This site on a bacterial DUF4258 domain-containing protein poses a problem of mixed chemistry. Aromatic and aliphatic side chains lie among acidic and basic ones, many of them on loops. A binder has to cover the nonpolar surface while finding partners for the charges and backbone groups that it cuts off from water.

Target sequence: MECDTLEFSRHALMKMFTRGITVDDIRSIVNLGEIINDYPDDKPLPSALLLGFIDNKPLHVVLARDIQKKHCIIVTAYVPDIALWQADFKTRKQ

The starting design is a minibinder of 90 residues: QRLAYTELRFRLTEDGDYYNLDVTVRFRGGRVERERYTSSRPQRLLDEAVAVLDDLIADVPEGEEVDKEALLAALAALQADVAAIIAAHQ

The predicted pose of the binder on its target:
Amino acid sequence: MECDTLEFSRHALMKMFTRGITVDDIRSIVNLGEIINDYPDDKPLPSALLLGFIDNKPLHVVLARDIQKKHCIIVTAYVPDIALWQADFKTRKQ
Amino acid sequence: QRLAYTELRFRLTEDGDYYNLDVTVRFRGGRVERERYTSSRPQRLLDEAVAVLDDLIADVPEGEEVDKEALLAALAALQADVAAIIAAHQ
């Protein structure tokens, strides 16, 4: 994901604080993570769901982005729960 | 000390070119939290709903239980609404 700058919503910062998720964790996943849902036509901004691993623990990051400015807005981040996700953490359980 | 949630409600509405997902969470003791997510792609709002469920599961106080069946039912109902929207626009 090409993000020259990161902005964190107030909601994202609060969840990161309660989960012990750092800005460096988010930057790592933005740079090295896998896009598991991509919404390039989303309005008001394109958005995506990313999967990455920090210390072998899965982390999901939801972001929106201004592609022209390479500016990304972190909407939220969380540890995917196995009640909701298959073991690959990319496929929702049905 | 945070009390366990008692109710989760999703409300999906259409407003012009956008969809709004209104999320209401009620907690034991009467506190209510509300959030609104807006997107032109209703599937994107399902991703936010999943994030909300994950937050509620993770935030349950020690010694409390989560009614995961109720959470999954709320998500399934929203997923059905989103599927209907997608089918109607094809």

Every structure and binding outcome here comes from computation, and none from experiment. Each variant is built on the working design, the best one so far, and is compared with it. Edits are always in the binder, and target residues are labelled as such.

## Variant 1: L53F

Leu53, in the binder's first helix, rests against target Leu84. What does L53F do?

Prediction: Predicted binding is far weaker. Phe53 keeps the contact and reaches target Asp81, but the salt bridge between binder Arg44 and target Asp42 disappears. The larger ring may shift the way the helix sits.

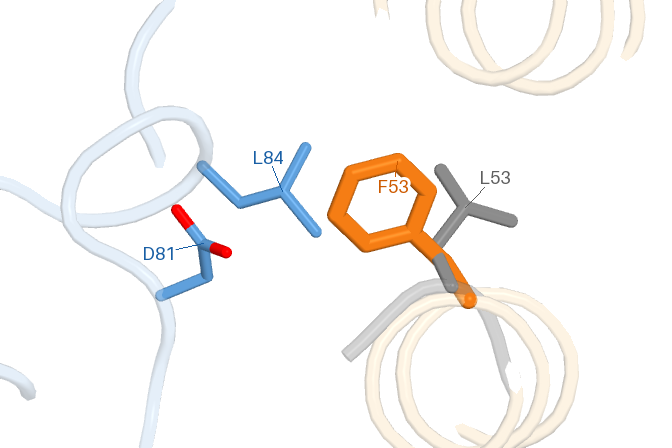
L53F beside target Asp81 and Leu84, with the old side chain gray, the new one orange and target residues blue. In every panel, a dashed line is a polar contact in that particular model; a bond that most other predictions lack is treated as absent in the text.

## Variant 2: R41Y

Arg41, in the loop leading into the first helix, lies against target Asp42. How does R41Y fare?

Prediction: It ranks worse. Tyr41 touches target Tyr39, Asp41 and Asp42 and hydrogen bonds to the backbone of target Asp41. These additions may not repay the loss of a positive charge beside two acidic residues.

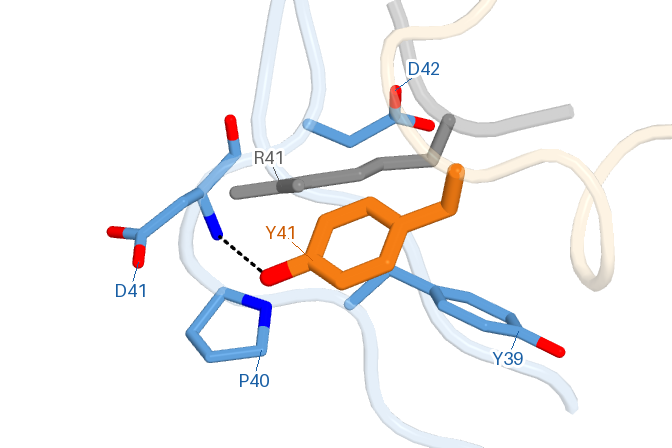
R41Y with target Tyr39, Pro40, Asp41 and Asp42.

## Variant 3: A51F

Ala51, in the first helix, meets target Tyr78. What follows when A51F replaces its methyl group with an aromatic side chain?

Prediction: The variant underperforms badly in silico, and no reliable bound arrangement emerges. The helix probably approaches the target too closely here to admit a ring.

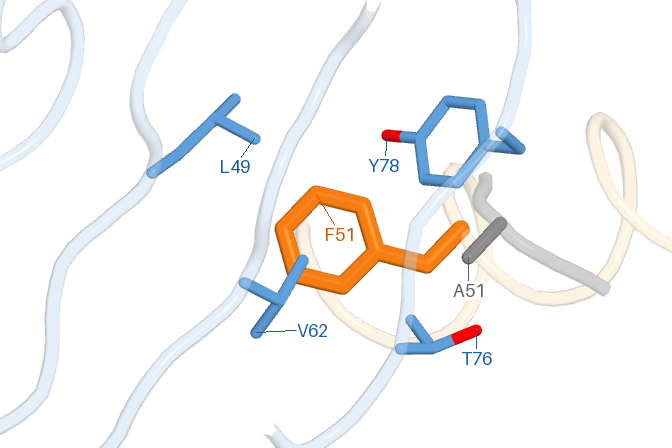
A51F with target Leu49, Val62, Thr76 and Tyr78.

## Variant 4: S40A and K68M

Loop residue Ser40 hydrogen bonds to target Asp42 and Lys43 through both its side chain and its backbone. Lys68, in the second helix, touches target Ala83. What is the effect of S40A with K68M?

Prediction: The pair is expected to hurt greatly, and the binder's placement becomes uncertain. A hydroxyl and a positive charge go together, so neither edit can be blamed alone.

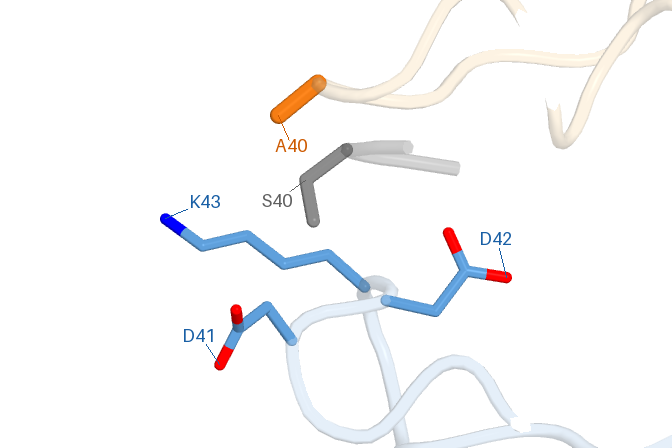
S40A with target Asp41, Asp42 and Lys43.

## Variant 5: S40F

Besides its hydrogen bonds, Ser40 makes close contact with target Lys43. How does S40F compare with the working design?

Prediction: Predicted affinity decreases. Phe40 retains only a backbone hydrogen bond to target Asp42, and binder Arg44 loses its salt bridge to that residue. A bulky nonpolar ring seems to unsettle this polar junction.

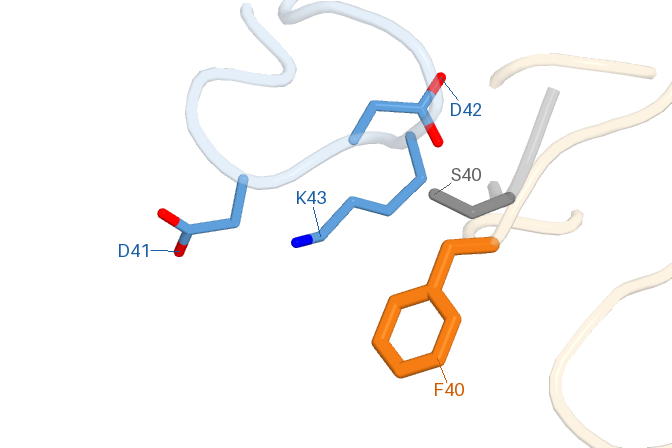
S40F beside target Asp41, Asp42 and Lys43.

## Variant 6: R41W

Arg41 still lies against target Asp42. What happens when R41W puts an indole there?

Prediction: This variant ranks far worse. Trp41 touches target Tyr39, Asp41 and Asp42, as tyrosine does, but lacks tyrosine's hydrogen bond. Both rings give up the positive charge, and the extra bulk and missing bond may explain why tryptophan costs more.

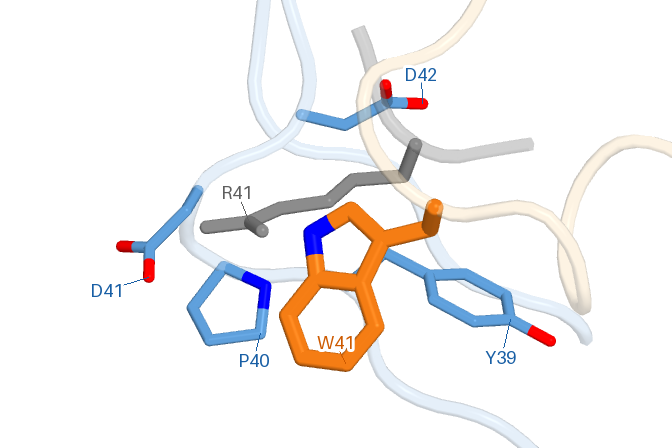
R41W with target Tyr39, Pro40, Asp41 and Asp42.

## Variant 7: D47A and E48W

In the first helix, Asp47 hydrogen bonds to target Asn37 and Tyr39, while Glu48 only grazes target Val62, Val75 and Thr76. What comes of combining D47A and E48W?

Prediction: Predicted binding is much weaker, with no dependable model of the complex. Lost hydrogen bonds, crowding by tryptophan or both could be responsible.

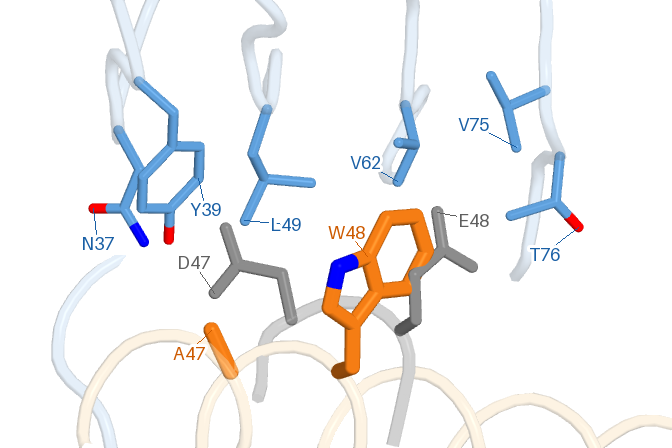
D47A and E48W with target Asn37, Tyr39, Val62, Val75 and Thr76.

## Variant 8: D54K

Asp54, in the first helix, touches target Tyr78 and hydrogen bonds to the backbone of target Asp81, close to that residue's own negative charge. What does the charge reversal D54K do?

Prediction: It is expected to hurt severely, and the binder cannot be placed with confidence. Lysine removes the repulsion, but its side chain cannot accept a hydrogen bond from a backbone amide, which may matter more.

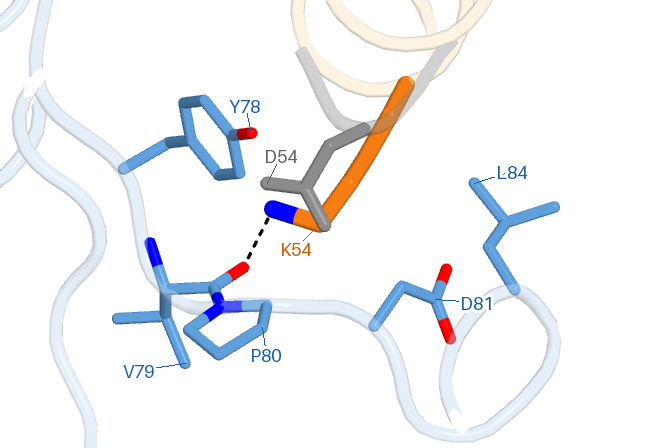
D54K with target Tyr78, Pro80, Asp81 and Leu84.

## Variant 9: S40G

S40G removes the side chain with which Ser40 bonds to target Asp42 and Lys43. Where does this variant rank?

Prediction: It ranks about the same, so the starting design remains the working design. Gly40 keeps just the backbone hydrogen bond to target Asp42. The hydroxyl appears dispensable in this setting, perhaps because glycine lets the loop adjust in a way that phenylalanine does not.

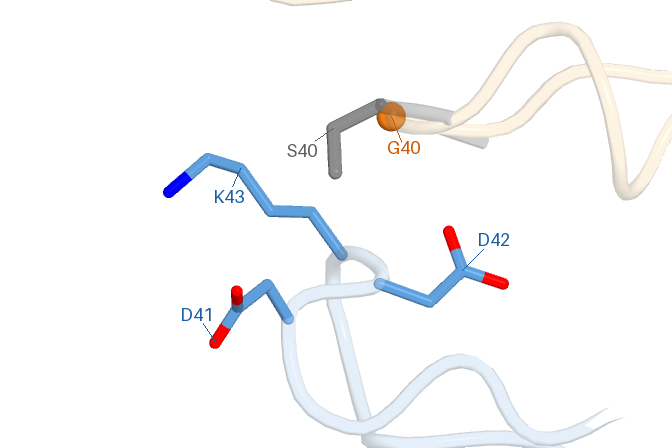
S40G with target Asp41, Asp42 and Lys43.

## Variant 10: L72R and Q79D

In the second helix, Leu72 brushes target Ala83 and Leu84, and Gln79 hydrogen bonds to target Arg92. How do L72R and Q79D perform together?

Prediction: The variant outperforms the working design in silico, and both edits are carried forward. Arg72 hydrogen bonds to the backbones of target Ala83 and Gln94 and lies along target Lys93. Asp79 forms a salt bridge with target Arg92. Elsewhere, binder Gln43 and Asp54 gain hydrogen bonds to target Tyr39 and Trp85, respectively. The new polar links plausibly secure the target's C-terminal stretch, though the share of each edit is unknown.

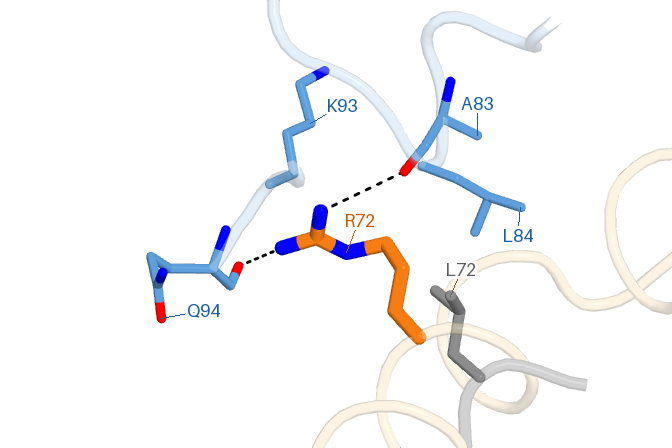
L72R with target Ala83, Leu84, Lys93 and Gln94.

## Variant 11: S40G

In the updated working design, Ser40 hydrogen bonds to target Asp42 and the backbone of target Lys43. What does S40G do in this background?

Prediction: Predicted affinity decreases sharply. Gly40 hardly reaches target Asp42, and binder Arg72 loses its bond to target Ala83. This design may depend more on serine to hold its position, so an edit that is neutral in one background needs retesting in another.

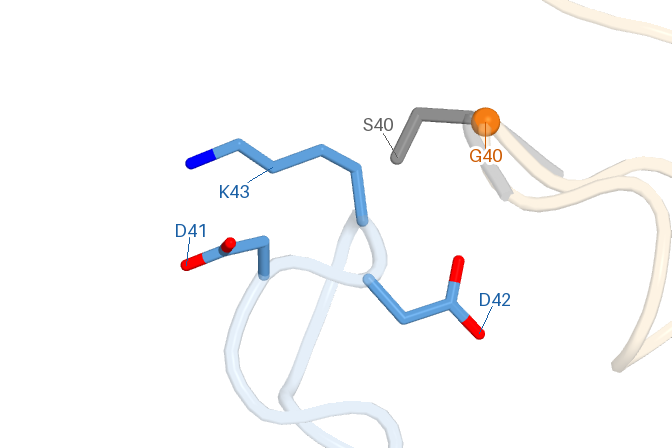
S40G beside target Asp41, Asp42 and Lys43.

## Variant 12: R44E

Arg44, in the first helix, leans on target Tyr39 and hydrogen bonds to target Ser47. What is the result of R44E?

Prediction: The variant ranks far worse and yields no trustworthy pose. Glutamate is shorter than arginine and would bring negative charge near target Asp42, so both lost reach and repulsion are plausible causes.

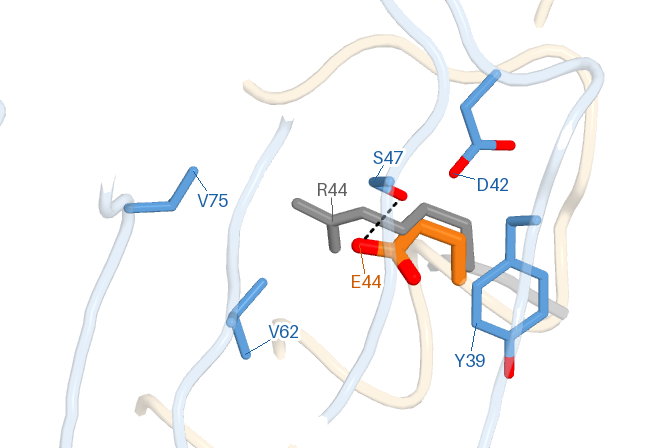
R44E with target Tyr39, Asp42 and Ser47.

## Variant 13: V50W

Val50, in the first helix, sits against target Trp85. How does the larger side chain of V50W fare?

Prediction: It underperforms in silico. Trp50 touches target Leu84, Trp85 and Arg92, and that arginine now pairs with binder Asp47 instead of binder Asp79. The indole may disturb a useful arrangement of charges, outweighing its wider contact.

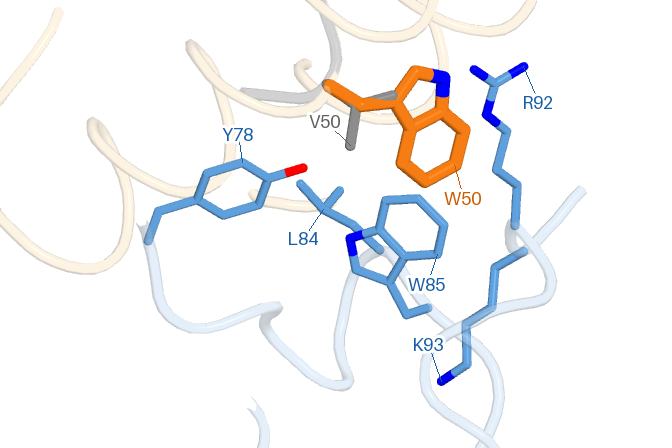
V50W with target Leu84, Trp85 and Arg92.

## Variant 14: R72G

Arg72 bonds to the backbones of target Ala83 and Gln94 and touches target Lys93. What does R72G change?

Prediction: Predicted binding is weaker. Gly72 makes no lasting contact with the target. Since binder Asp79 is still present, the result suggests that arginine contributes in its own right, although glycine may also loosen the helix.

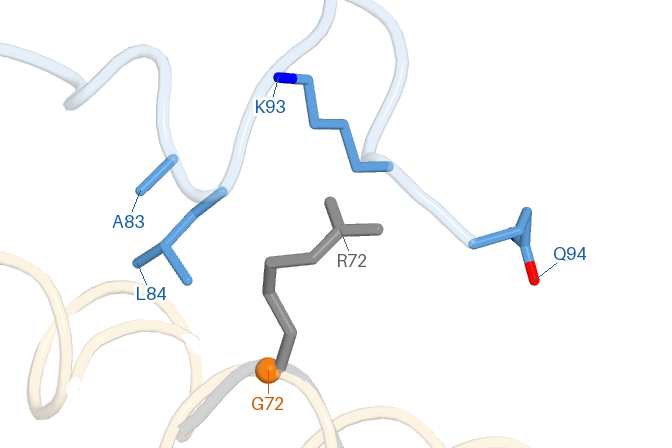
R72G with target Ala83, Leu84, Lys93 and Gln94.

## Variant 15: R44A and I57N

Arg44 engages target Tyr39 and Ser47, while Ile57, toward the other end of the first helix, contacts target Asp81 and Leu84. What do R44A and I57N do together?

Prediction: They are expected to hurt substantially, leaving the bound geometry unresolved. The helix may lose support at both ends. The result agrees with R44E in suggesting a need for arginine, but the polar replacement of isoleucine could also account for it.

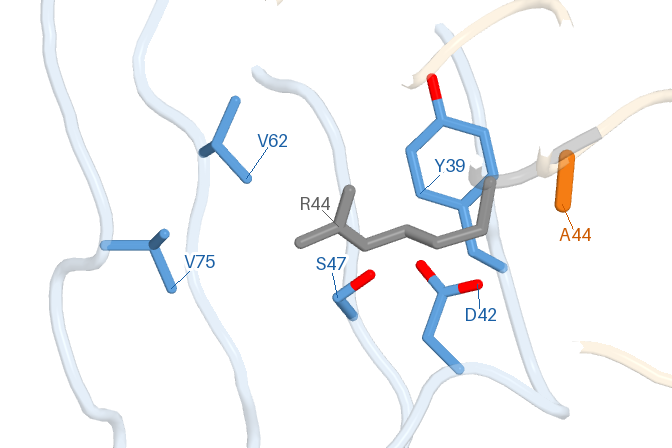
R44A with target Tyr39, Asp42 and Ser47.

## Variant 16: D54E

Asp54 now touches target Tyr78 and Pro80 and hydrogen bonds to target Trp85 and the backbone of target Asp81. What follows when D54E lengthens it by one methylene?

Prediction: Predicted affinity increases, and D54E joins the working design. Glu54 keeps all those interactions and adds packing against target Asp81 and Leu84. Unlike lysine, it preserves a carboxylate to accept hydrogen bonds, and its extra reach probably improves the fit against this loop.

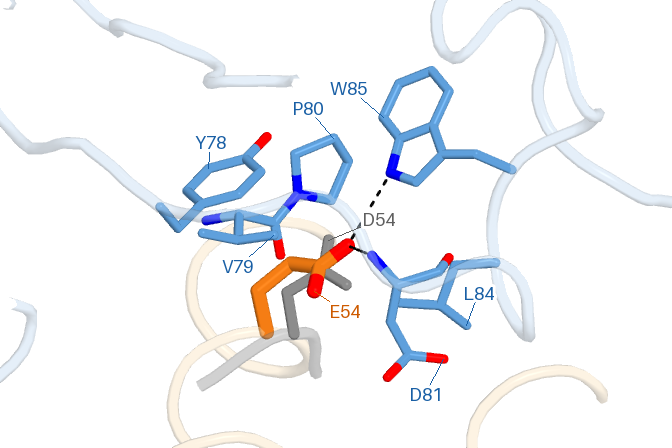
D54E with target Tyr78, Pro80, Asp81, Leu84 and Trp85.

## Variant 17: S39T and D47L

Ser39, in the binder's third strand, hydrogen bonds to target Asp42, and Asp47 does so to target Asn37 and Tyr39. How does S39T with D47L compare?

Prediction: Predicted binding is essentially unchanged, and neither edit is kept. Thr39 preserves the bond to target Asp42, while Leu47 trades hydrogen bonds for contact with target Leu49. Nonpolar packing may offset the lost bonds, although the two edits could also mask each other.

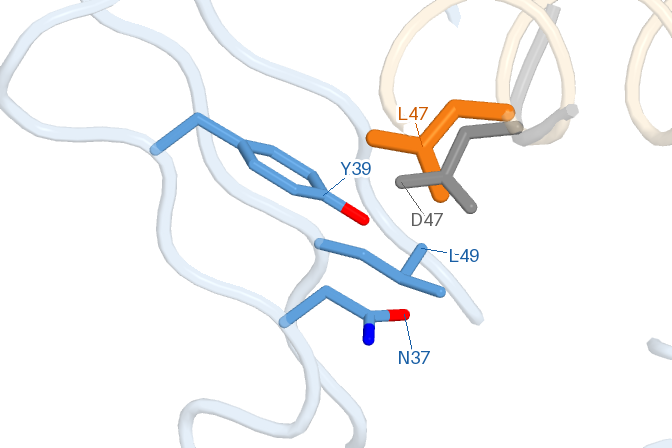
D47L with target Asn37, Tyr39 and Leu49.

## Variant 18: V60A

Val60 lies in a binder loop and has no consistent contact with the target. What is the effect of V60A?

Prediction: The variant ranks about level with the working design and is not adopted. Ala60 makes no regular contact either, so the interface probably has little to gain or lose from the trim.

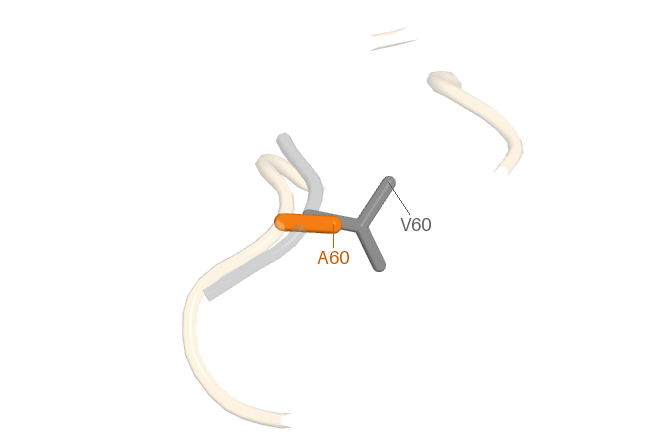
V60A, with no target residue near enough to be drawn.

## Variant 19: E48M

In the working design, Glu48 of the first helix has no stable partner on the target. What does E48M do?

Prediction: It ranks better and is kept. Met48 makes only light contact with target Val62 and Val75. Binder Arg44 exchanges its hydrogen bond to target Ser47 for bonds to the backbones of target Ala48 and Leu63, and binder Asp47 now touches target Leu49. Methionine's own contacts explain little, but replacing a charge near two valines with a flexible nonpolar chain may let the helix settle more favorably.

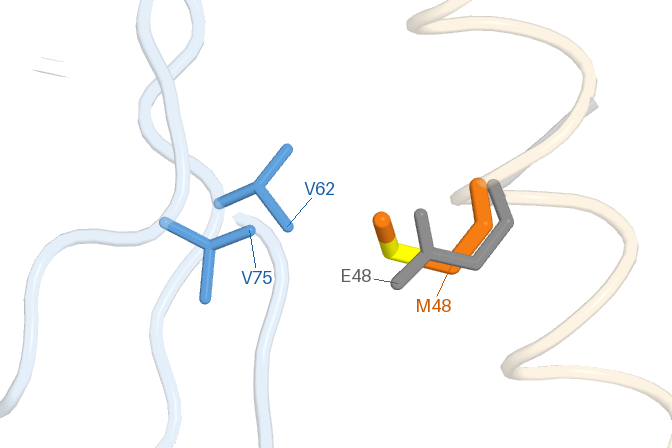
E48M with target Val62 and Val75.

## The final design

The best design overall carries E48M, D54E, L72R and Q79D, and it ranks far better than the start, with a confidently predicted interface.

Final sequence: QRLAYTELRFRLTEDGDYYNLDVTVRFRGGRVERERYTSSRPQRLLDMAVAVLEDLIADVPEGEEVDKEALRAALAALDADVAAIIAAHQ

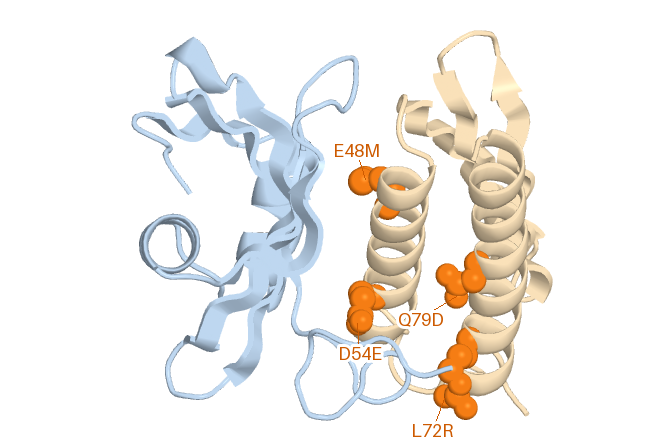
The whole final complex, with the target pale blue, the binder pale orange and the side chains that differ from the start as orange spheres.

## What this target wants

The predictions favor a first helix that combines close packing with hydrogen bonds to the target's backbone. They prefer arginine at binder position 44, reaching target Ala48 and Leu63, and a carboxylate at 54, ideally glutamate, bonding to target Asp81 and Trp85. Methionine outranks glutamate at 48, near the target's valines. Binder Val50, Ala51 and Leu53 cover target Trp85, Tyr78 and Leu84, and each ranks above the larger aromatic residue tried in its place. Binder Asp55 and Asp59 face the basic target residues Lys15 and Arg19, although no variant tests them.

On the second helix, the favored combination is Arg72, bonding to target backbone, with Asp79 opposite target Arg92. Beside the target's acidic loop, binder Ser40 and Arg41 are the safest choices. Binder positions 39, 47 and 60 appear more tolerant, at least of threonine and leucine together at the first two and alanine at the third.

The predictions argue against aromatic bulk at binder positions 40, 41, 50, 51 and 53, charge reversal at 44 or 54, and glycine at 72 or, once Arg72 and Asp79 are present, at 40. They favor side chains whose length and polarity match the nearby target groups over ones that merely touch more of the surface.